# Shaping a minibinder against a bacterial GAF domain

Our target is a GAF domain-containing protein from Gluconobacter thailandicus. The site combines loops, short helical stretches and side chains from several strands.

Here is the target sequence: MYTSASELQVAHSLAASGQPETGFFEIAKAFSKRPGFRLFTILRYDPAAALIRRIWTSHETEYPVGGAKPVSDTPWTRQVLESGLPYVGRNSEDIRSVFFDHELIASLGCASVLNLPVRWDGKIIGSLNLLHEAHHYDDVDPAELAIFVQMAIAGLNAVNLSSYG

And here is our starting minibinder, 81 residues long: MTAAEQLRRMAELAERLPAGDQAASDEWDRLAARLQDSDEIQDVFRRFGPDAADEAEPYFAERDGSSDGSIAEAFQYLPRI

Co-folded model of the target and the binder:
């Protein structure tokens, strides 16, 4: 088994200053090559407080980093944030059924989504969210992305949602 | 029901959801399904972005009605990326 150049680049970036931005940027760069995205966001999740916050975005204008907000109990939150299972929305109808901002998503040319939960010490602490044209993620194996998902832990732990509010 | 009325009802129901009230959860889900295609909800997201709860309150407030924060509260719970 070979460690990819992208894996080494992200791993080395974690030693550099400017965290968590430096590490998150290199993860985004790796994901832009494989599996690709038109929109990428990172959400920080605090399960004890039931709060979630966007802490990184590829599109600051349309999807800026933001304040903490409550998490509702939906099939999506149970799958991704409680059970820690990835979600794939294959087309615009799937996205519309889950996300209320579905027209804003569509305006960026996005019609599919891959949500990758990040687990640390048995708890889900965030998610990495990739969006692209319809069916882009149909054949993606989340296990192939797992090392990048795990390398997000350091940056996610650097963010304390309770200090926001 | 208008979108504003639906959001205010959802804010009332939110107080019962932590207790596992299934009737409240079922009504919440039905209201949420009706709001998924609300032109007004989509206009708020388009104009003010995904974190626009504070902007949603005046957007939906009637001219002479009170603004009690219930629309902003309900809006905070709408799932979004």
């Amino acid at each position: 088994m070979y460690t990819s150049a992208s894996e080494l680049q992200v791993a080395h970036s974690l030693a550099a200053s400017g965290q968590p931005e430096t590490g998150f940027f290199e993860i985004a760069k790796a994901f832009s090559k494989r599996p690709g995205f038109r929109l990428f966001t990172i959400l920080r999740y605090d399960p004890a407080a039931a709060l979630i916050r966007r802490i990184w975005t590829s599109h600051e204008t349309e999807y800026p980093v933001g304040g903490a907000k409550p998490v509702s109990d939906t099939p999506w939150t149970r799958q991704v944030l409680e059970s820690g299972l990835p979600y794939v929305g294959r087309n615009s109808e799937d996205i519309r059924s889950v996300f209320f901002d579905h027209e804003l998503i569509a305006s960026l040319g996005c019609a599919s989504v891959l949500n990758l939960p990040v687990r640390w010490d048995g708890k889900i602490i965030g998610s990495l969210n990739l969006l692209h044209e319809a069916h882009h993620y149909d054949d993606v194996d989340p296990a192939e992305l797992a090392i990048f998902v795990q390398m997000a832990i350091a940056g996610l732990n650097a963010v304390n949602l309770s200090s926001y509010g | 029901m208008t979108a504003a009325e639906q959001l205010r009802r959802m804010a009332e129901l939110a107080e019962r959801l932590p207790a596992g009230d299934q009737a409240a959860s079922d009504e919440w889900d039905r209201l949420a399904a009706r709001l998924q295609d609300s032109d007004e909800i989509q206009d708020v997201f388009r104009r003010f972005g995904p974190d626009a709860a504070d902007e949603a309150e005046p957007y939906f407030a009637e001219r002479d009605g009170s603004s009690d924060g219930s629309i902003a509260e309900a809006f905070q719970y709408l799932p979004r990326i």

Every structure and binding outcome we discuss is computed rather than measured. Each round mutates the best binder so far, which we call the parent, and only an improvement replaces it.

## Around the target's Phe100

We begin with L35Q, in binder helix 2, where the leucine rests against the target's Phe100. When we examine predicted binding, the result is a loss relative to the parent. Glutamine still reaches the ring, but a polar amide is probably a poorer partner for it.

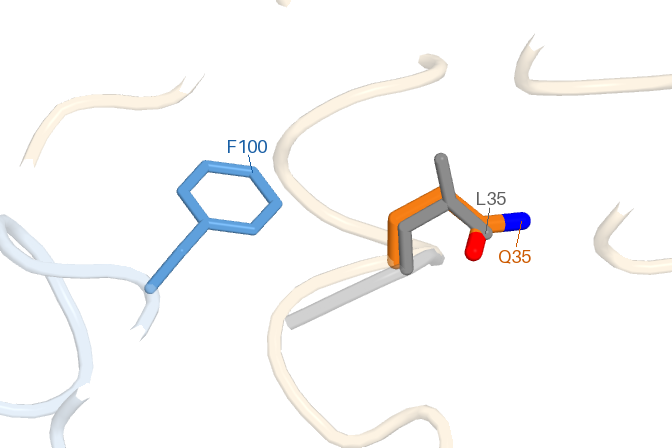
L35Q beside Phe100, with the old side chain gray, the new one orange and the target blue. Each close-up shows one of several predicted models, with close polar atoms joined by dashes; the description keeps to bonds found in a majority of the models.

Next is P79A, in the binder's tail. The proline lies against the target's Phe100, and their backbones share a hydrogen bond. This mutation is expected to impair binding severely. The model can no longer place the binder reliably, perhaps because proline's ring holds the tail in shape for that bond.

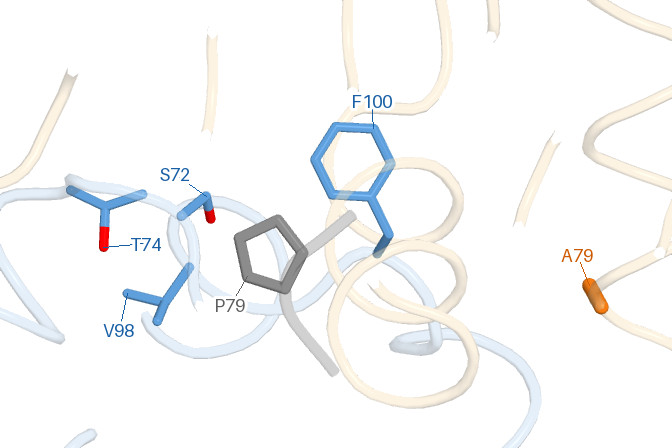
P79A laid onto the parent's pose, with target Ser72, Thr74, Val98 and Phe100.

Round three combines L35I/Q36E/P50A/L78D. The binder's Leu35, Gln36 and Leu78 touch target Phe100, and Gln36 also hydrogen-bonds to the target backbone at Arg96 and Ser97. Binder Pro50 meets target Tyr63 and Pro64. Modeling suggests that the binder loses much of its affinity, and no dependable arrangement emerges. New carboxylates beside an aromatic ring are plausible culprits, though we cannot separate the mutations.

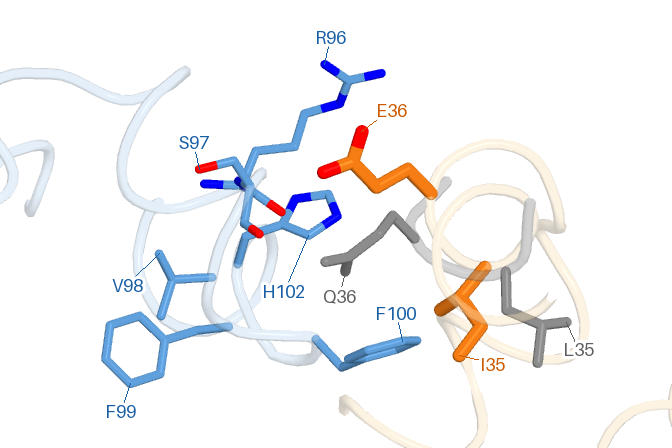
Q36E and L35I laid onto the parent's pose, near target Arg96, Ser97, Phe100 and His102.

Now take Q36R alone, replacing that glutamine beside the target's Arg96, Ser97 and Phe100. Predicted engagement of the target intensifies, and this becomes the parent. Arginine keeps the hydrogen bonds and adds packing against target Ser97. Its long side chain, rich in hydrogen-bond donors, likely suits these backbone carbonyls.

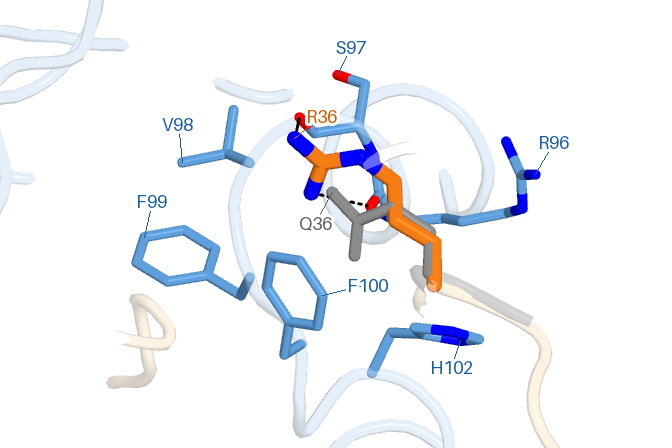
Q36R with target Arg96 through Phe100 and His102.

## The target's Lys69 loop and its surroundings

Y77W sits in binder helix 5, where the tyrosine leans on target Pro70 and its backbone hydrogen-bonds to target Ser72. The mutation yields a binder predicted to be about equivalent to the parent, so tyrosine stays. The larger ring also touches target Val71 and Ser72, with no evident benefit.

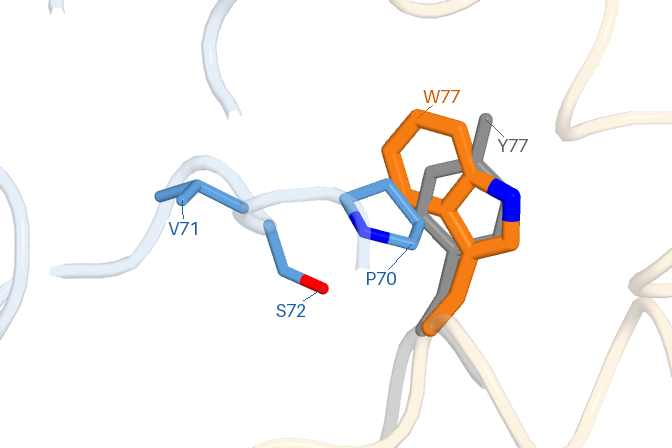
Y77W with target Pro70, Val71 and Ser72.

A53Y changes an alanine in binder helix 4 that has no lasting contact with the target. In this binder, it reduces predicted binding. The tyrosine reaches target Lys69 and might crowd that region, but the contacts do not really explain the loss.

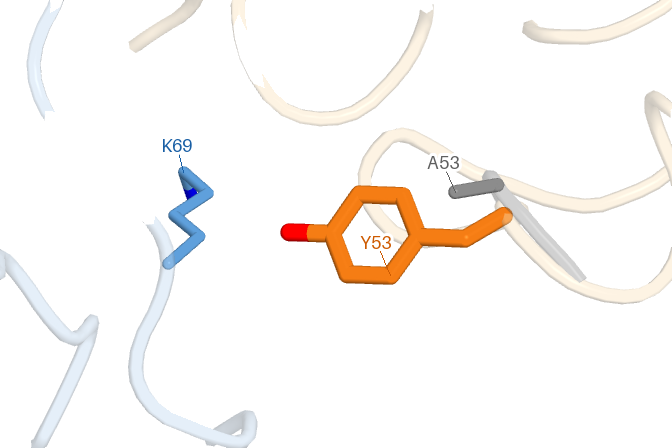
A53Y beside target Lys69.

Round seven brings D37E/D51A/Y77V/L78V. Binder Asp37 forms a salt bridge with target Arg96, as binder Asp51 does with target Arg54 and Lys69. The tyrosine and leucine cover target Pro70 and Phe100, respectively. Looking at computed binding, we find a large loss against the parent, with no trustworthy placement. Removing a charge while shrinking two packing side chains may be too much, but no single mutation can take the blame.

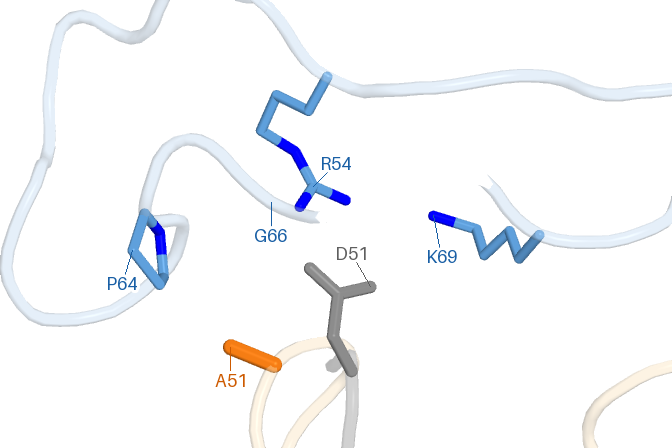
D51A laid onto the parent's pose, with target Arg54, Pro64, Gly66 and Lys69.

With A32M we return to binder helix 2, where the alanine touches target Phe100. The mutation is predicted to improve binding, and we carry it forward. Methionine has the same partner, and its longer, flexible, nonpolar side chain presumably covers the ring more fully.

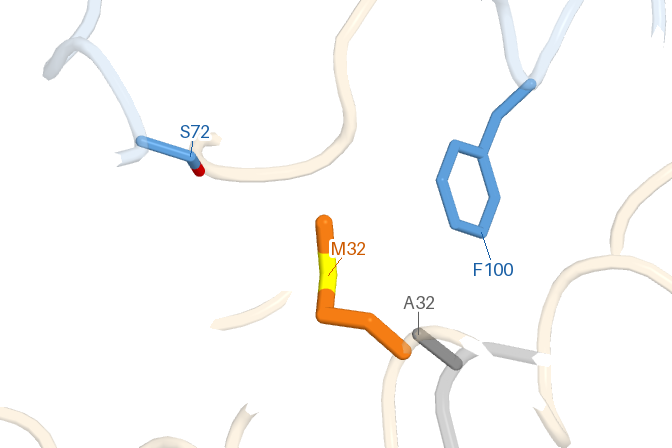
A32M with target Ser72 and Phe100.

P50D alters the binder loop proline that lies against target Tyr63 and Pro64. Modeling suggests that the binder loses affinity. The new aspartate forms salt bridges with target Arg54 and Lys69, but binder Asp51 gives up those same partners, and position 50 no longer touches Tyr63. The neighboring acids seem to compete.

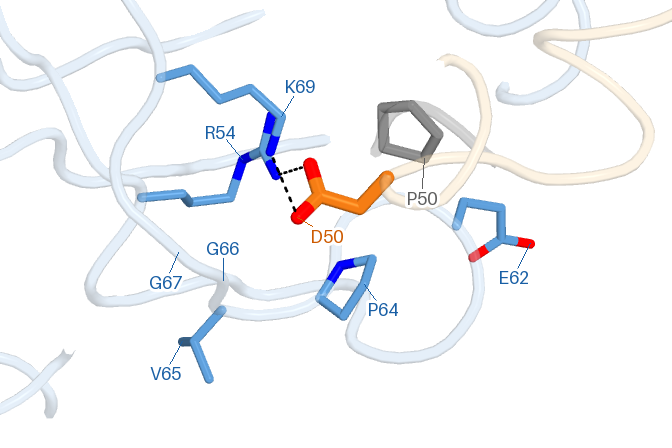
P50D with target Arg54, Glu62, Pro64 and Lys69.

Y77S removes the binder's ring from target Pro70. Predicted engagement persists essentially unchanged, and the parent stands. Serine keeps the backbone hydrogen bond to target Ser72, as tryptophan does, so the main chain may matter most here. Binder Asp51 also loses its bridge to target Lys69, suggesting that this particular link is dispensable.

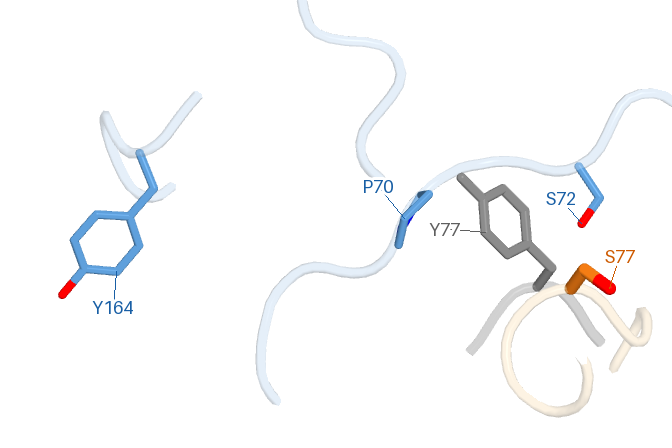
Y77S with target Pro70, Ser72 and Tyr164.

## The binder's third helix and tail

I41Y changes a residue of binder helix 3 that makes no consistent target contact. It yields a binder predicted to be far looser, whose position on the target is uncertain. Interface contacts offer no explanation, though the bulky tyrosine might disturb the binder's own fold.

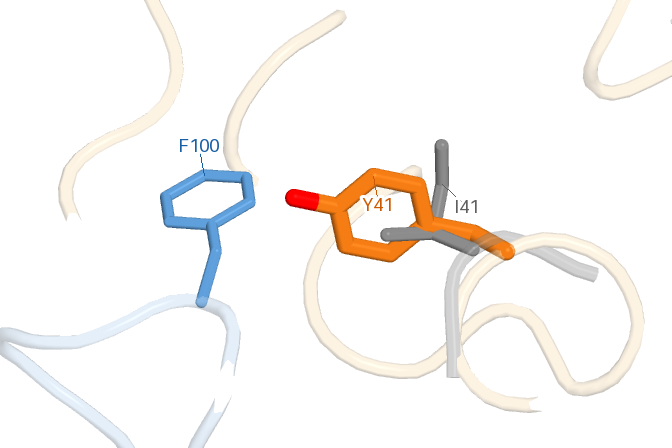
I41Y with target Phe100.

P79W revisits the tail proline that touches and hydrogen-bonds to target Phe100. In this binder, it sharply reduces predicted binding. Yet tryptophan keeps the backbone bond and reaches a broad patch including target Ile52, Val71, Trp76 and Phe99. Meanwhile, binder Asp51 loses its salt bridges, and binder Pro50 leaves target Tyr63. Since a small and a large replacement both fare badly, proline's geometry is probably what counts.

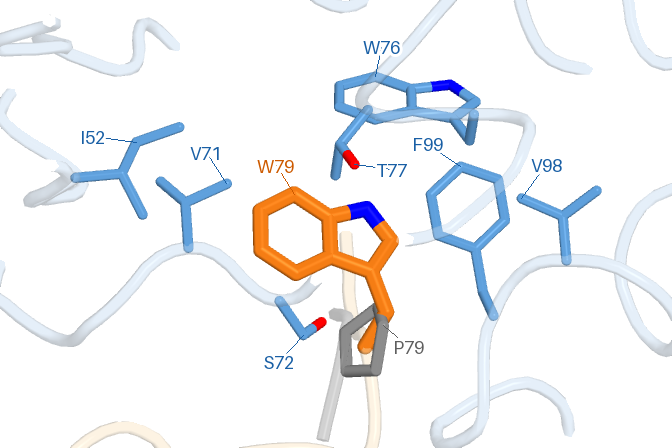
P79W among target Ile52, Val71, Trp76, Thr77 and Phe99.

Round thirteen is Q42N/Q76Y/P79F/R80F. Binder Gln42 hydrogen-bonds to target His102 and the backbone of Phe100 and Glu103. Binder Gln76 touches target Pro70, the proline meets target Phe100, and the arginine lies by target Lys69 and Asp101. Here the computed binding falls far below the parent's. The shorter Asn42 only grazes its partners, while the phenylalanines at 79 and 80 find target Leu104 and the target's Trp76 patch, respectively. Binder Arg36 also loses contacts, so the whole interface appears to shift.

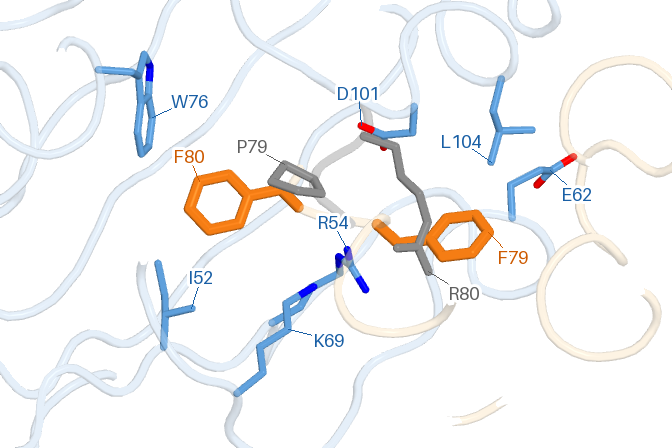
P79F and R80F, with the parent laid onto the new pose, near target Ile52, Lys69, Trp76 and Leu104.

F45R replaces the phenylalanine of binder helix 3 that sits against target Phe100 and Asp101. Modeling suggests a large loss of affinity, and it settles on no convincing complex. You might expect arginine to pair with the aspartate, but aromatic packing is apparently worth more here.

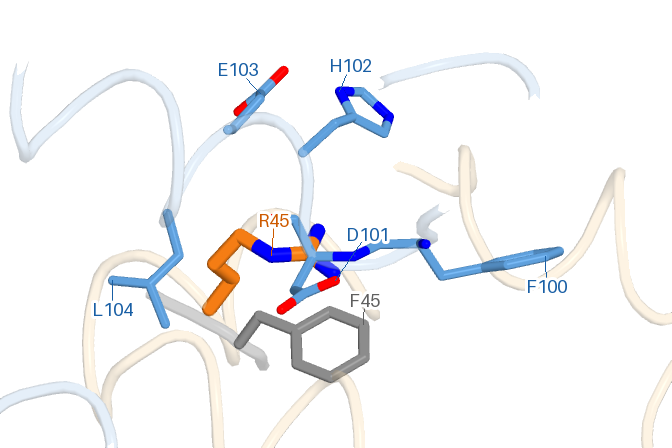
F45R laid onto the parent's pose, with target Phe100 through Leu104.

Q42K changes only the glutamine that hydrogen-bonds to the target's Phe100, His102 and Glu103. Predicted engagement wanes. Lysine still touches Glu103, but the hydrogen bonds are gone. An amide can both donate and accept them, which likely serves this spot better than a positive charge.

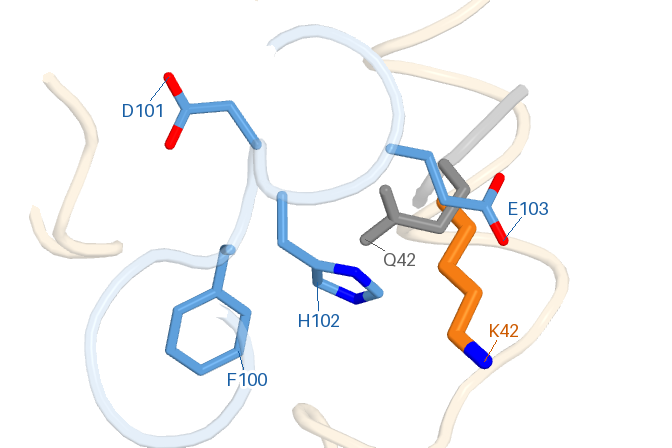
Q42K with target Phe100, Asp101, His102 and Glu103.

## The binder's loops and their neighbors

Now consider P50A/A52G/P58R/Y77W. Binder Pro50 contacts target Tyr63 and Pro64, and binder Tyr77 contacts target Pro70 and Ser72. The binder's Ala52 and Pro58 have no regular target partner. Together these mutations yield a binder predicted to be tighter, and all four pass into the new parent.

Ala50 stays against Tyr63 and makes a backbone hydrogen bond with target Glu62, possibly using the amide hydrogen that proline lacks. Binder Asp51 now touches target Pro64, and Trp77 spreads onto target Val71, while Gly52 and Arg58 stay off the interface. Y77W alone is neutral in an earlier parent, and we cannot assign the gain to any one mutation.

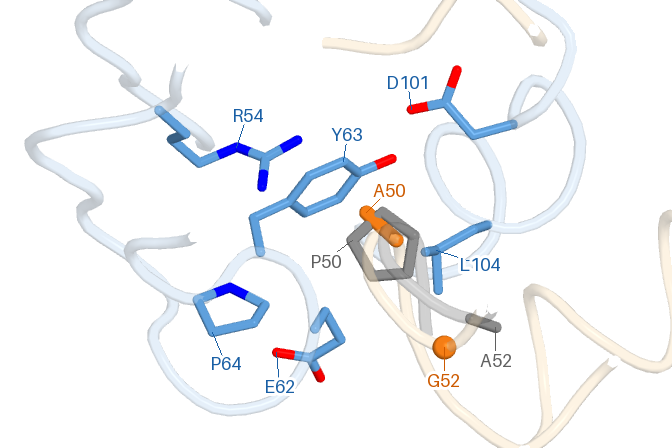
P50A and A52G with target Arg54, Glu62, Tyr63 and Pro64.

D37Q neutralizes the binder aspartate paired with target Arg96. It is predicted to make no real difference to binding, so we keep the aspartate. Glutamine holds no stable target contact, which suggests that this salt bridge contributes little.

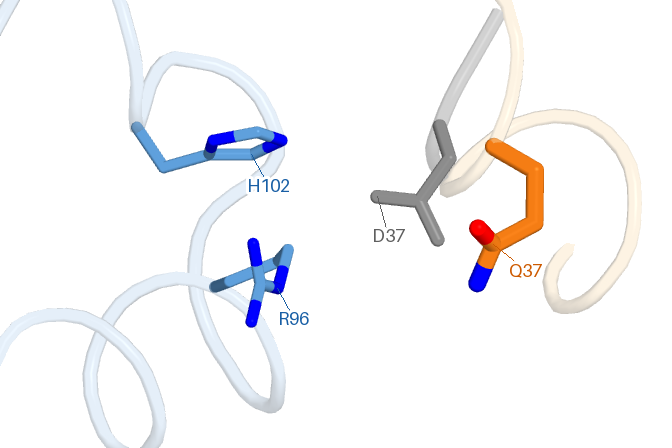
D37Q with target Arg96 and His102.

Round eighteen is R36V/Q42Y/R46K/I81M. Binder Arg36 and Gln42 hydrogen-bond to the target backbone, and binder Arg46 pairs with target Glu103. The terminal Ile81 nestles among the target's Thr41, Tyr63, Phe99, Asn129 and Leu131. Predicted engagement falls steeply. Methionine preserves most of the isoleucine's contacts, but the side-chain hydrogen bonds at 36 and 42 vanish, as does the salt bridge at 46. Their combined loss is a likely cause.

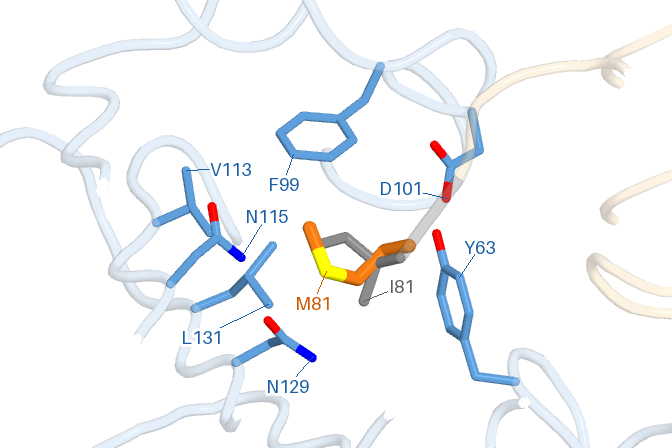
I81M among target Tyr63, Phe99, Asp101, Asn129 and Leu131.

## The whole interface

The best design is the one from round sixteen, carrying A32M/Q36R/P50A/A52G/P58R/Y77W. It is predicted to bind far better than the start, and its interface is modeled with confidence.

Here is its sequence: MTAAEQLRRMAELAERLPAGDQAASDEWDRLMARLRDSDEIQDVFRRFGADGADEAERYFAERDGSSDGSIAEAFQWLPRI

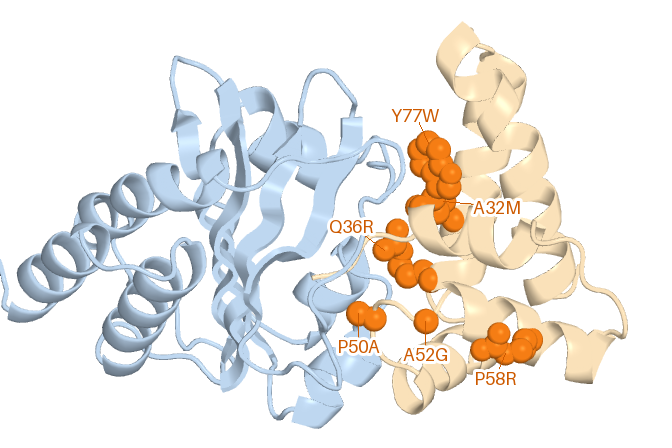
The final complex, with the target pale blue, the binder pale orange and the side chains that differ from the start as orange spheres.

So what does this target want? The predictions favor a nonpolar collar around its Phe100, built from the binder's Met32, Leu35, Phe45 and Pro79, with Leu78 alongside. They favor arginine at binder position 36 and glutamine at 42, both hydrogen-bonding to the target backbone. The best design also keeps Asp51 by target Arg54, Arg46 by target Glu103, and Ile81 in a largely hydrophobic pocket, although none of these is tested alone. Binder positions 37 and 77 look tolerant.

The predictions argue against polar replacements at binder positions 35 and 45, a second acid at 50, lysine at 42, tyrosine at 41 or 53, and giving up Pro79. They also caution us that a larger side chain can touch more of the target and still lower the expected affinity.